The target is an LTXXQ motif family protein from Flavobacteriaceae.

Target sequence: MKKIFFSTLFLFAISNVTFAQEKKEADAKTLAKAELNELVAEITLDNSLENGLYMLLVYKHDALAKATSDNERNAVYETMKSKLDGSLTPEQLKKLKSNKKLYENLIK

Starting nanobody sequence: QLQLVESGGGLVQAGGSLRLSCTASGSIRNAGWFRQGPGKEREFVAYIWGDDDDSYYADSVKGRFTISRDNAKNTLYLQMNSLKSEDTAVYYCAAHTSSPGRRDVWGKGTRVTVSS

All structures and outcomes described here were predicted by a model, and none was measured in the laboratory.

The first mutant put aspartate in place of the binder's Trp49 (numbering is sequential along each chain). The tryptophan lay against the target's Gly52, Leu53, Leu56, Lys83 and Ser87, all in helices. Predicted binding was much weaker, and the model could not place the binder reliably. A short, charged side chain probably made a poor substitute for a broad ring on this largely nonpolar patch.

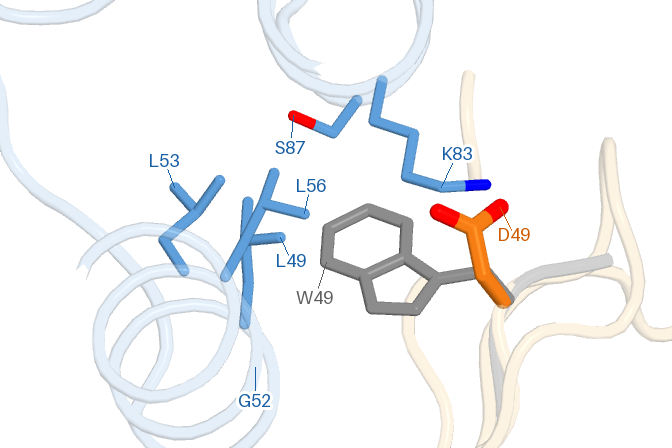
Aspartate (orange) in place of Trp49 (gray), overlaid on the earlier pose, with target residues including Gly52, Leu53, Leu56 and Lys83 (blue). In every panel, a dashed line is a polar contact in that particular model; the description keeps to bonds found in a majority of the models.

Glutamine was then tried in place of the binder's Ala94, which only grazed the target's Ser48. The swap was predicted to weaken binding greatly. No dependable pose emerged, but a residue with little contact can still be constrained by space, and glutamine may have been too large here.

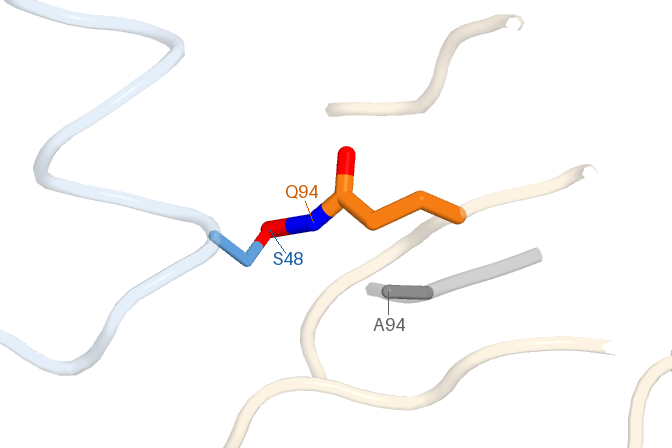
Glutamine in place of Ala94, beside the target's Ser48.

One mutant combined proline in place of Tyr47 with alanine in place of Trp49. Both binder rings rested on the target's Gly52, with the tryptophan also covering the nearby leucines. This was a far poorer predicted binder, with no clear bound arrangement. Glycine leaves a shallow hollow on a helix that rings can fill, so losing them may have left a gap. Proline could also have distorted the binder's backbone, and the effects could not be separated.

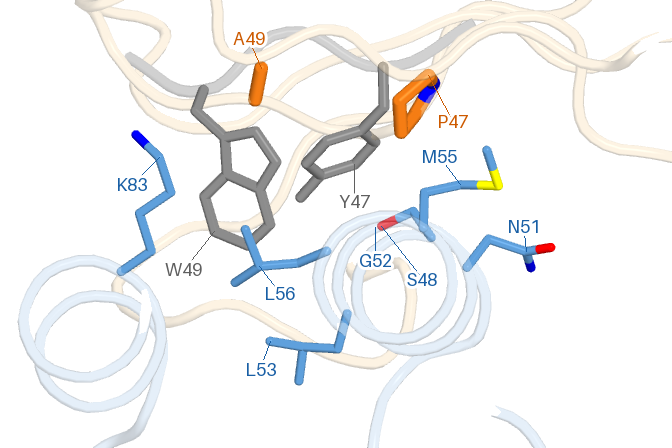
Proline in place of Tyr47 and alanine in place of Trp49, overlaid on the earlier pose near the target's Asn51, Gly52, Leu53 and Leu56.

Arginine in place of Ala94 came together with asparagine in place of His96. The binder's alanine brushed the target's Ser48, while its histidine leaned on the target's Leu49. By the model, the mutant was much less likely to bind, and its position was uncertain. Crowding by arginine would fit the earlier glutamine result, although removing the histidine ring may also have mattered.

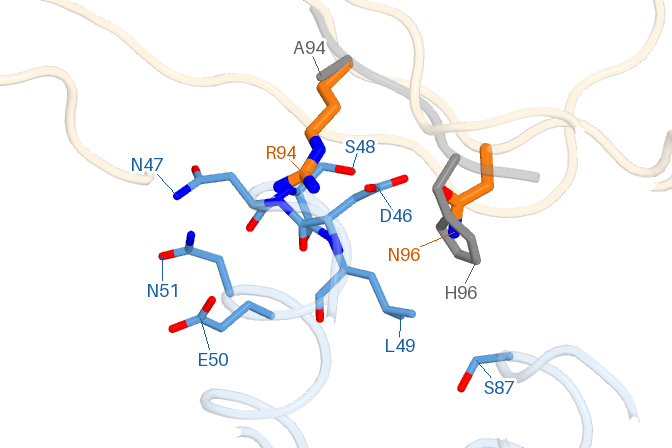
Arginine in place of Ala94 and asparagine in place of His96, overlaid on the earlier pose near the target's Asp46, Ser48 and Leu49.

Next came arginine in place of Tyr47, the binder residue lying on the target's Gly52 alongside the tryptophan. The predicted effect was strongly negative. There was no trustworthy pose to inspect, but a flexible, charged chain plausibly covered the helix surface less well than a flat ring.

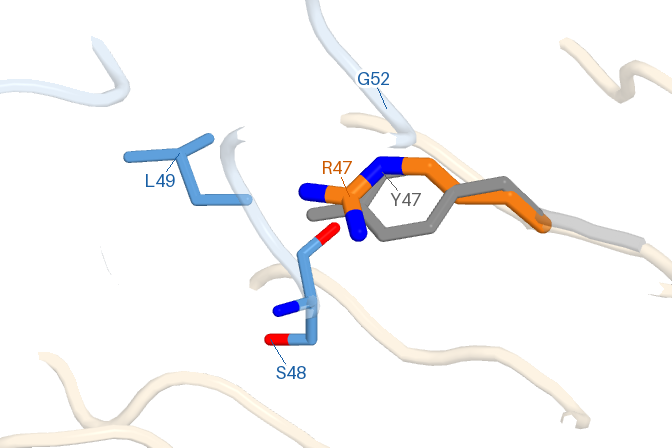
Arginine in place of Tyr47, overlaid on the earlier pose beside the target's Ser48, Leu49 and Gly52.

Lysine in place of Asp104 reversed a charge on the binder. The aspartate hydrogen-bonded to the target's Ser48 and to the backbone of its Asn47 and Ser48. It also sat against the target's Asp46, bonding to it through its own backbone despite their like charges. Predicted binding became far weaker, and the model found no convincing complex. Pairing a positive charge with Asp46 apparently could not make up for losing a hydrogen-bond acceptor at the start of a target helix, where backbone NH groups are typically exposed.

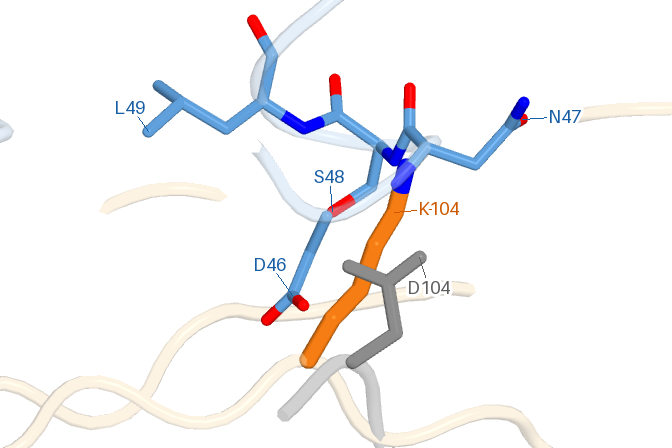
Lysine in place of Asp104, overlaid on the earlier pose beside the target's Asp46, Asn47 and Ser48.

Another mutant had tyrosine in place of Trp49, changing the binder ring that spanned the target's Gly52, Leu53, Leu56, Lys83 and Ser87. It was a much poorer predicted binder and could not be positioned with confidence. An aromatic ring alone was not sufficient, perhaps because tyrosine brought a hydroxyl into a nonpolar site with no partner for it.

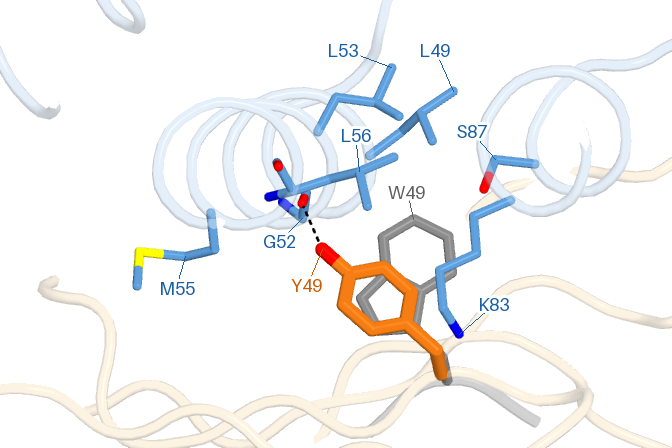
Tyrosine in place of Trp49, with the target's Gly52, Leu53, Leu56, Lys83 and Ser87.

Glutamate in place of Trp49 was paired with methionine in place of Arg102. The binder's tryptophan covered the leucine patch, and its arginine touched the target's Thr89 and hydrogen-bonded to Gln92. Together the swaps were predicted to weaken binding sharply, leaving no reliable pose. Charge on the nonpolar patch was a likely cause, as with aspartate, though the methionine's share was unknown.

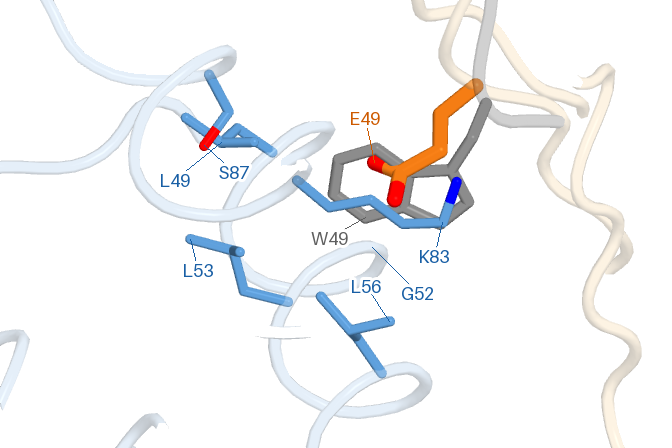
Glutamate in place of Trp49, overlaid on the earlier pose among the target's Gly52, Leu53, Leu56 and Lys83.

Asparagine in place of Asp104 kept the approximate shape of the binder residue that bonded to the target's Asp46, Asn47 and Ser48, while removing its charge. The model rated this mutant far less likely to bind and gave it no settled position. Alongside the lysine result, this suggested that the start of the target helix favored a carboxylate, which accepts hydrogen bonds more strongly than an amide.

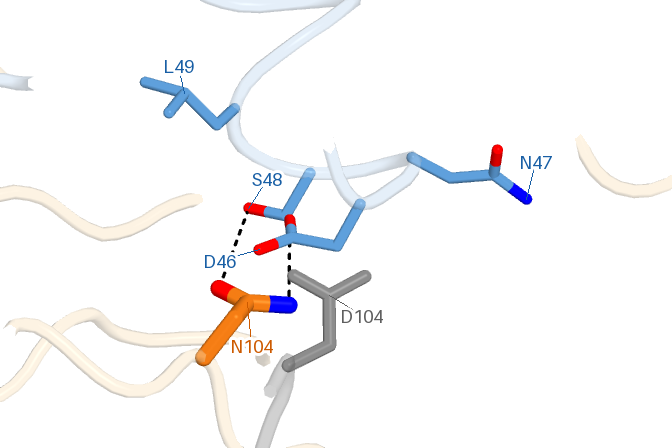
Asparagine in place of Asp104, next to the target's Asp46, Asn47 and Ser48.

Still on the starting design, phenylalanine went in place of Trp49, the binder's contact with the target's Gly52, Leu53, Leu56, Lys83 and Ser87. Predicted binding was stronger, and this became the best design so far. The new ring kept those contacts except for Ser87, which now hydrogen-bonded to the binder's Asn30. The target's Lys83 also gained a salt bridge with the binder's Asp54 and contact with its Tyr56. A compact ring without tyrosine's hydroxyl may have suited the patch while letting its neighbors settle closer.

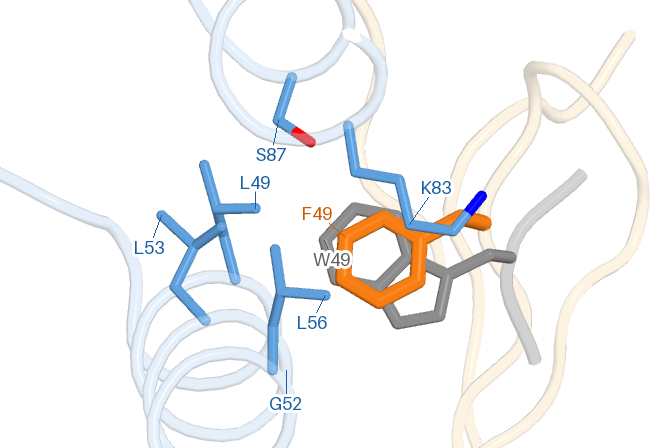
Phenylalanine in place of Trp49, with the target's Gly52, Leu53, Leu56, Lys83 and Ser87.

With Phe49 carried forward, the binder received glutamate in place of Asp104, which lay against the target's Asp46 and hydrogen-bonded to it, Asn47 and Ser48. The predicted effect was positive, and the swap joined the best design so far. Glutamate still bonded to the side chain and backbone of Ser48 and stayed close to Asp46, but gave up the bonds to Asp46 and Asn47. The binder's His96 gained a hydrogen bond to Asp46, while its Arg102 left the target's Thr89. The longer chain probably kept the carboxylate at the helix end while allowing the histidine to adjust.

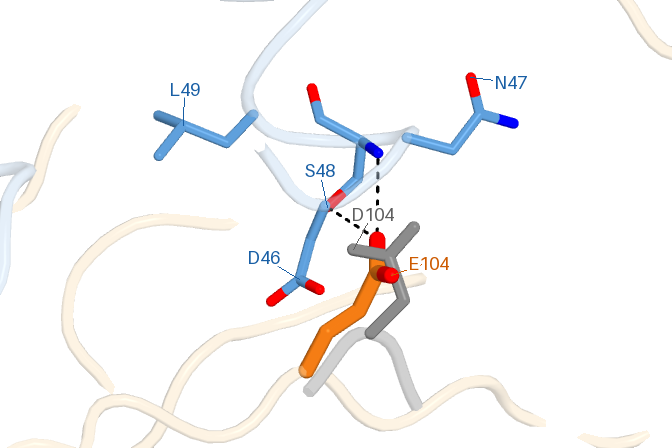
Glutamate in place of Asp104, next to the target's Asp46, Asn47 and Ser48.

That design was given leucine in place of Phe49 and alanine in place of Gly101. The ring contacted the target's Gly52, Leu53, Leu56 and Lys83, whereas the glycine scarcely reached its Thr89. The result was a far poorer predicted binder. Leucine still touched Gly52 and both leucines but met Lys83 through a backbone hydrogen bond. The binder's Asp51 lost its bonds to the target's Ser82 and Lys83, and its Asn30 switched to bonding with the backbone of the target's Ser87. The ring may have helped organize this region, although the alanine could have contributed too.

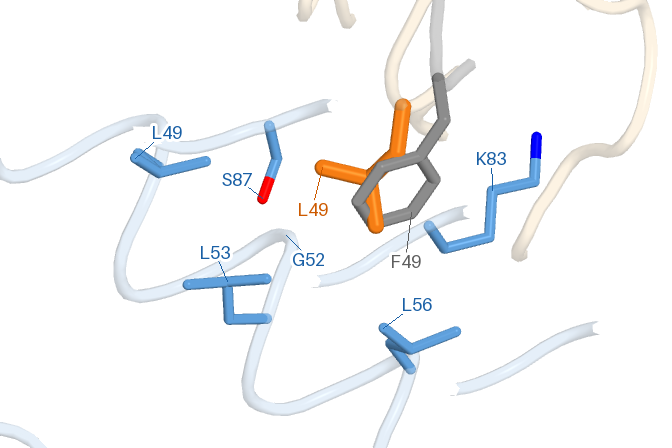
Leucine in place of Phe49, among the target's Gly52, Leu53, Leu56 and Lys83.

Tyrosine in place of Phe49 added just a hydroxyl to the binder ring resting on the target's Gly52, Leu53, Leu56 and Lys83. This was predicted to weaken binding severely relative to the best design so far. The binder shifted, and the tyrosine had no consistent target contact. The binder's Tyr56, Arg102 and Trp106 lost their respective contacts with the target's Lys83, Gly86 and Ser48. Once again, the site seemed unable to accommodate a polar group at the ring's tip.

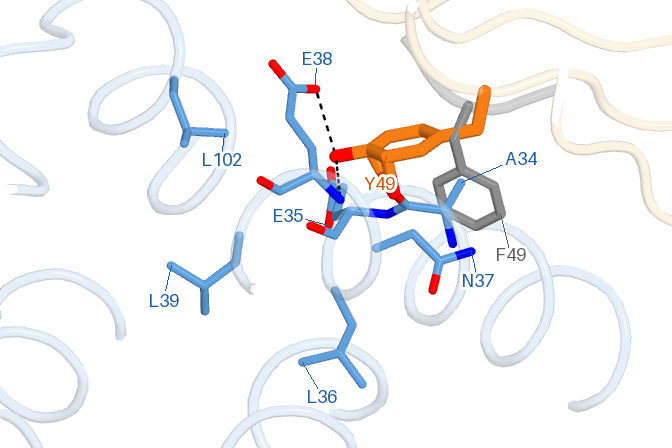
Tyrosine in place of Phe49, with the earlier binder overlaid on the new pose near the target's Ala34 to Leu39 and Leu102.

Glycine was tried in place of the binder's Asp53, which had no lasting contact with the target. Predicted binding was essentially unchanged, and the swap was not kept. Glycine made no regular contact either, so this side chain probably contributed little to the interface.

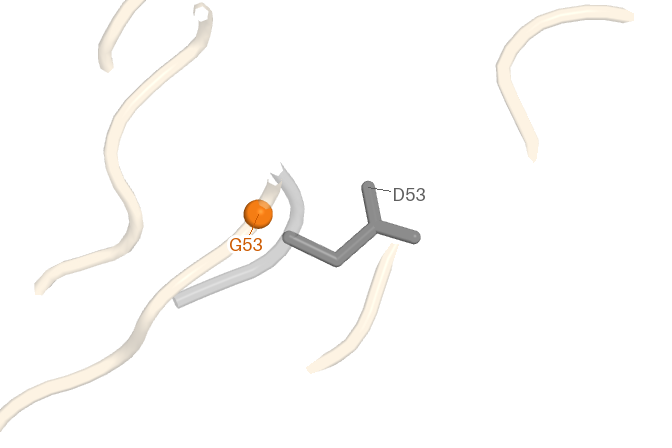
Glycine in place of Asp53, with no target residue near enough to be drawn.

Glutamate in place of Asn30 changed the binder residue that hydrogen-bonded to the target's Ser87. By the model, this mutant was less likely to bind than the best design so far. Glutamate touched Ser87 without the hydrogen bond. The binder's Phe49 also reached that serine, while its Trp106 lost contact with the target's Ser48. Simple contact seemingly did not repay the loss of a well-placed polar bond.

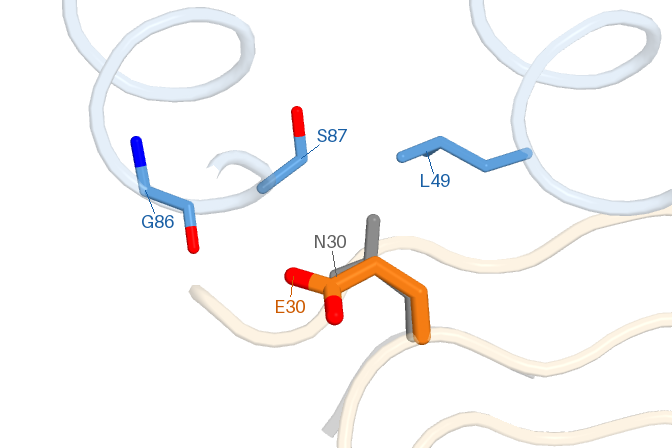
Glutamate in place of Asn30, near the target's Leu49, Gly86 and Ser87.

Tyrosine in place of Arg29 was combined with aspartate in place of Ser99. The binder's arginine only skimmed the target's Gly86, and its serine had no persistent partner. The pair was predicted to strengthen binding, and both entered the best design so far. Tyrosine lay against Gly86, while aspartate made no steady contact. The binder's Pro100 and His96 now pressed against the target's Pro90 and Asp46, respectively, and its Tyr47 lost a contact with the target's Ser48. A ring covering another helical glycine was a plausible reason, but neither swap was tested alone.

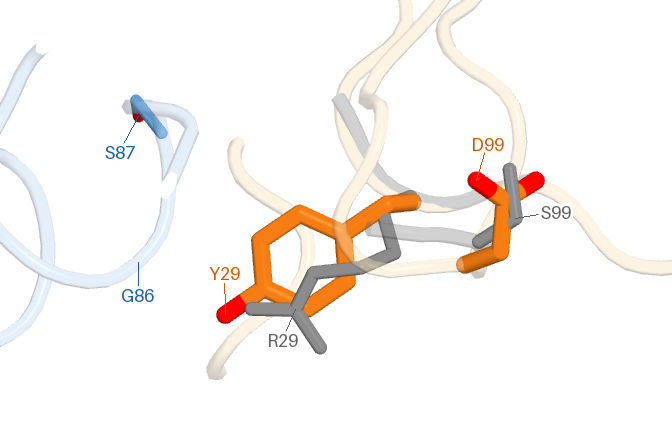
Tyrosine in place of Arg29 and aspartate in place of Ser99, with the target's Gly86 and Ser87.

Glycine then went in place of the binder's Asp51, which hydrogen-bonded to the target's Ser82 and lay against Lys83, forming a salt bridge. The predicted effect was about neutral, and the aspartate was retained. Glycine kept none of those contacts. The binder's Asp52 and Asp54, which also paired with that lysine, may have made Asp51 dispensable.

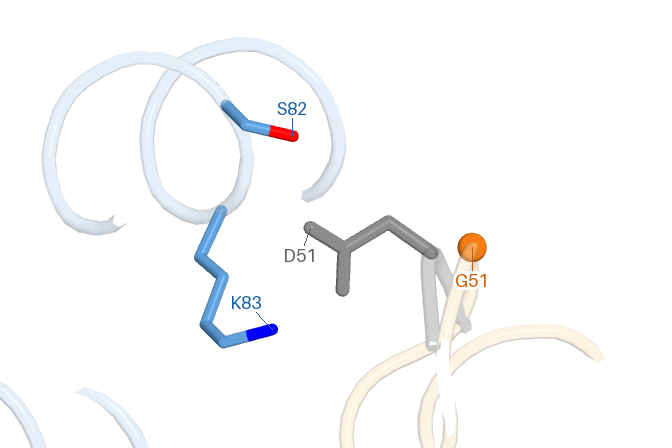
Glycine in place of Asp51, beside the target's Ser82 and Lys83.

The best design overall carried tyrosine in place of Arg29, phenylalanine in place of Trp49, aspartate in place of Ser99 and glutamate in place of Asp104. It was a far better predicted binder than the starting nanobody, with a confidently modelled interface.

Final sequence: QLQLVESGGGLVQAGGSLRLSCTASGSIYNAGWFRQGPGKEREFVAYIFGDDDDSYYADSVKGRFTISRDNAKNTLYLQMNSLKSEDTAVYYCAAHTSDPGRREVWGKGTRVTVSS

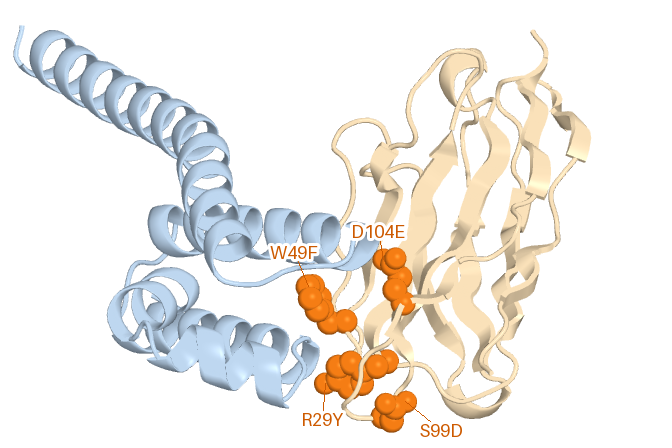
The whole final complex, with the target in pale blue, the binder in pale orange and the side chains that differ from the start as orange spheres.

Against this target, the predictions favored aromatic rings over the helical glycines and the nonpolar surface around them. Binder position 49, facing the target's Gly52, Leu53 and Leu56, did best with phenylalanine, followed by tryptophan. The binder's Tyr47 shared that glycine, and its Tyr29 covered the target's Gly86, though Tyr29 was only assessed together with Asp99.

The predictions also favored a carboxylate at binder position 104, preferably glutamate, bonding to the target's Ser48 despite the nearby Asp46. Asparagine at binder position 30 suited the target's Ser87 better than glutamate did, and the binder's His96 linked the target's Asp46 and Leu49. Acidic binder residues surrounded the target's Lys83, although Asp51 could be spared. The changes to avoid, by the model, were a charge or a tyrosine at binder position 49, arginine at 47, lysine or asparagine at 104, and added bulk at 94. Leucine or alanine at 49 and proline at 47 also looked unfavorable, but were seen only alongside other swaps.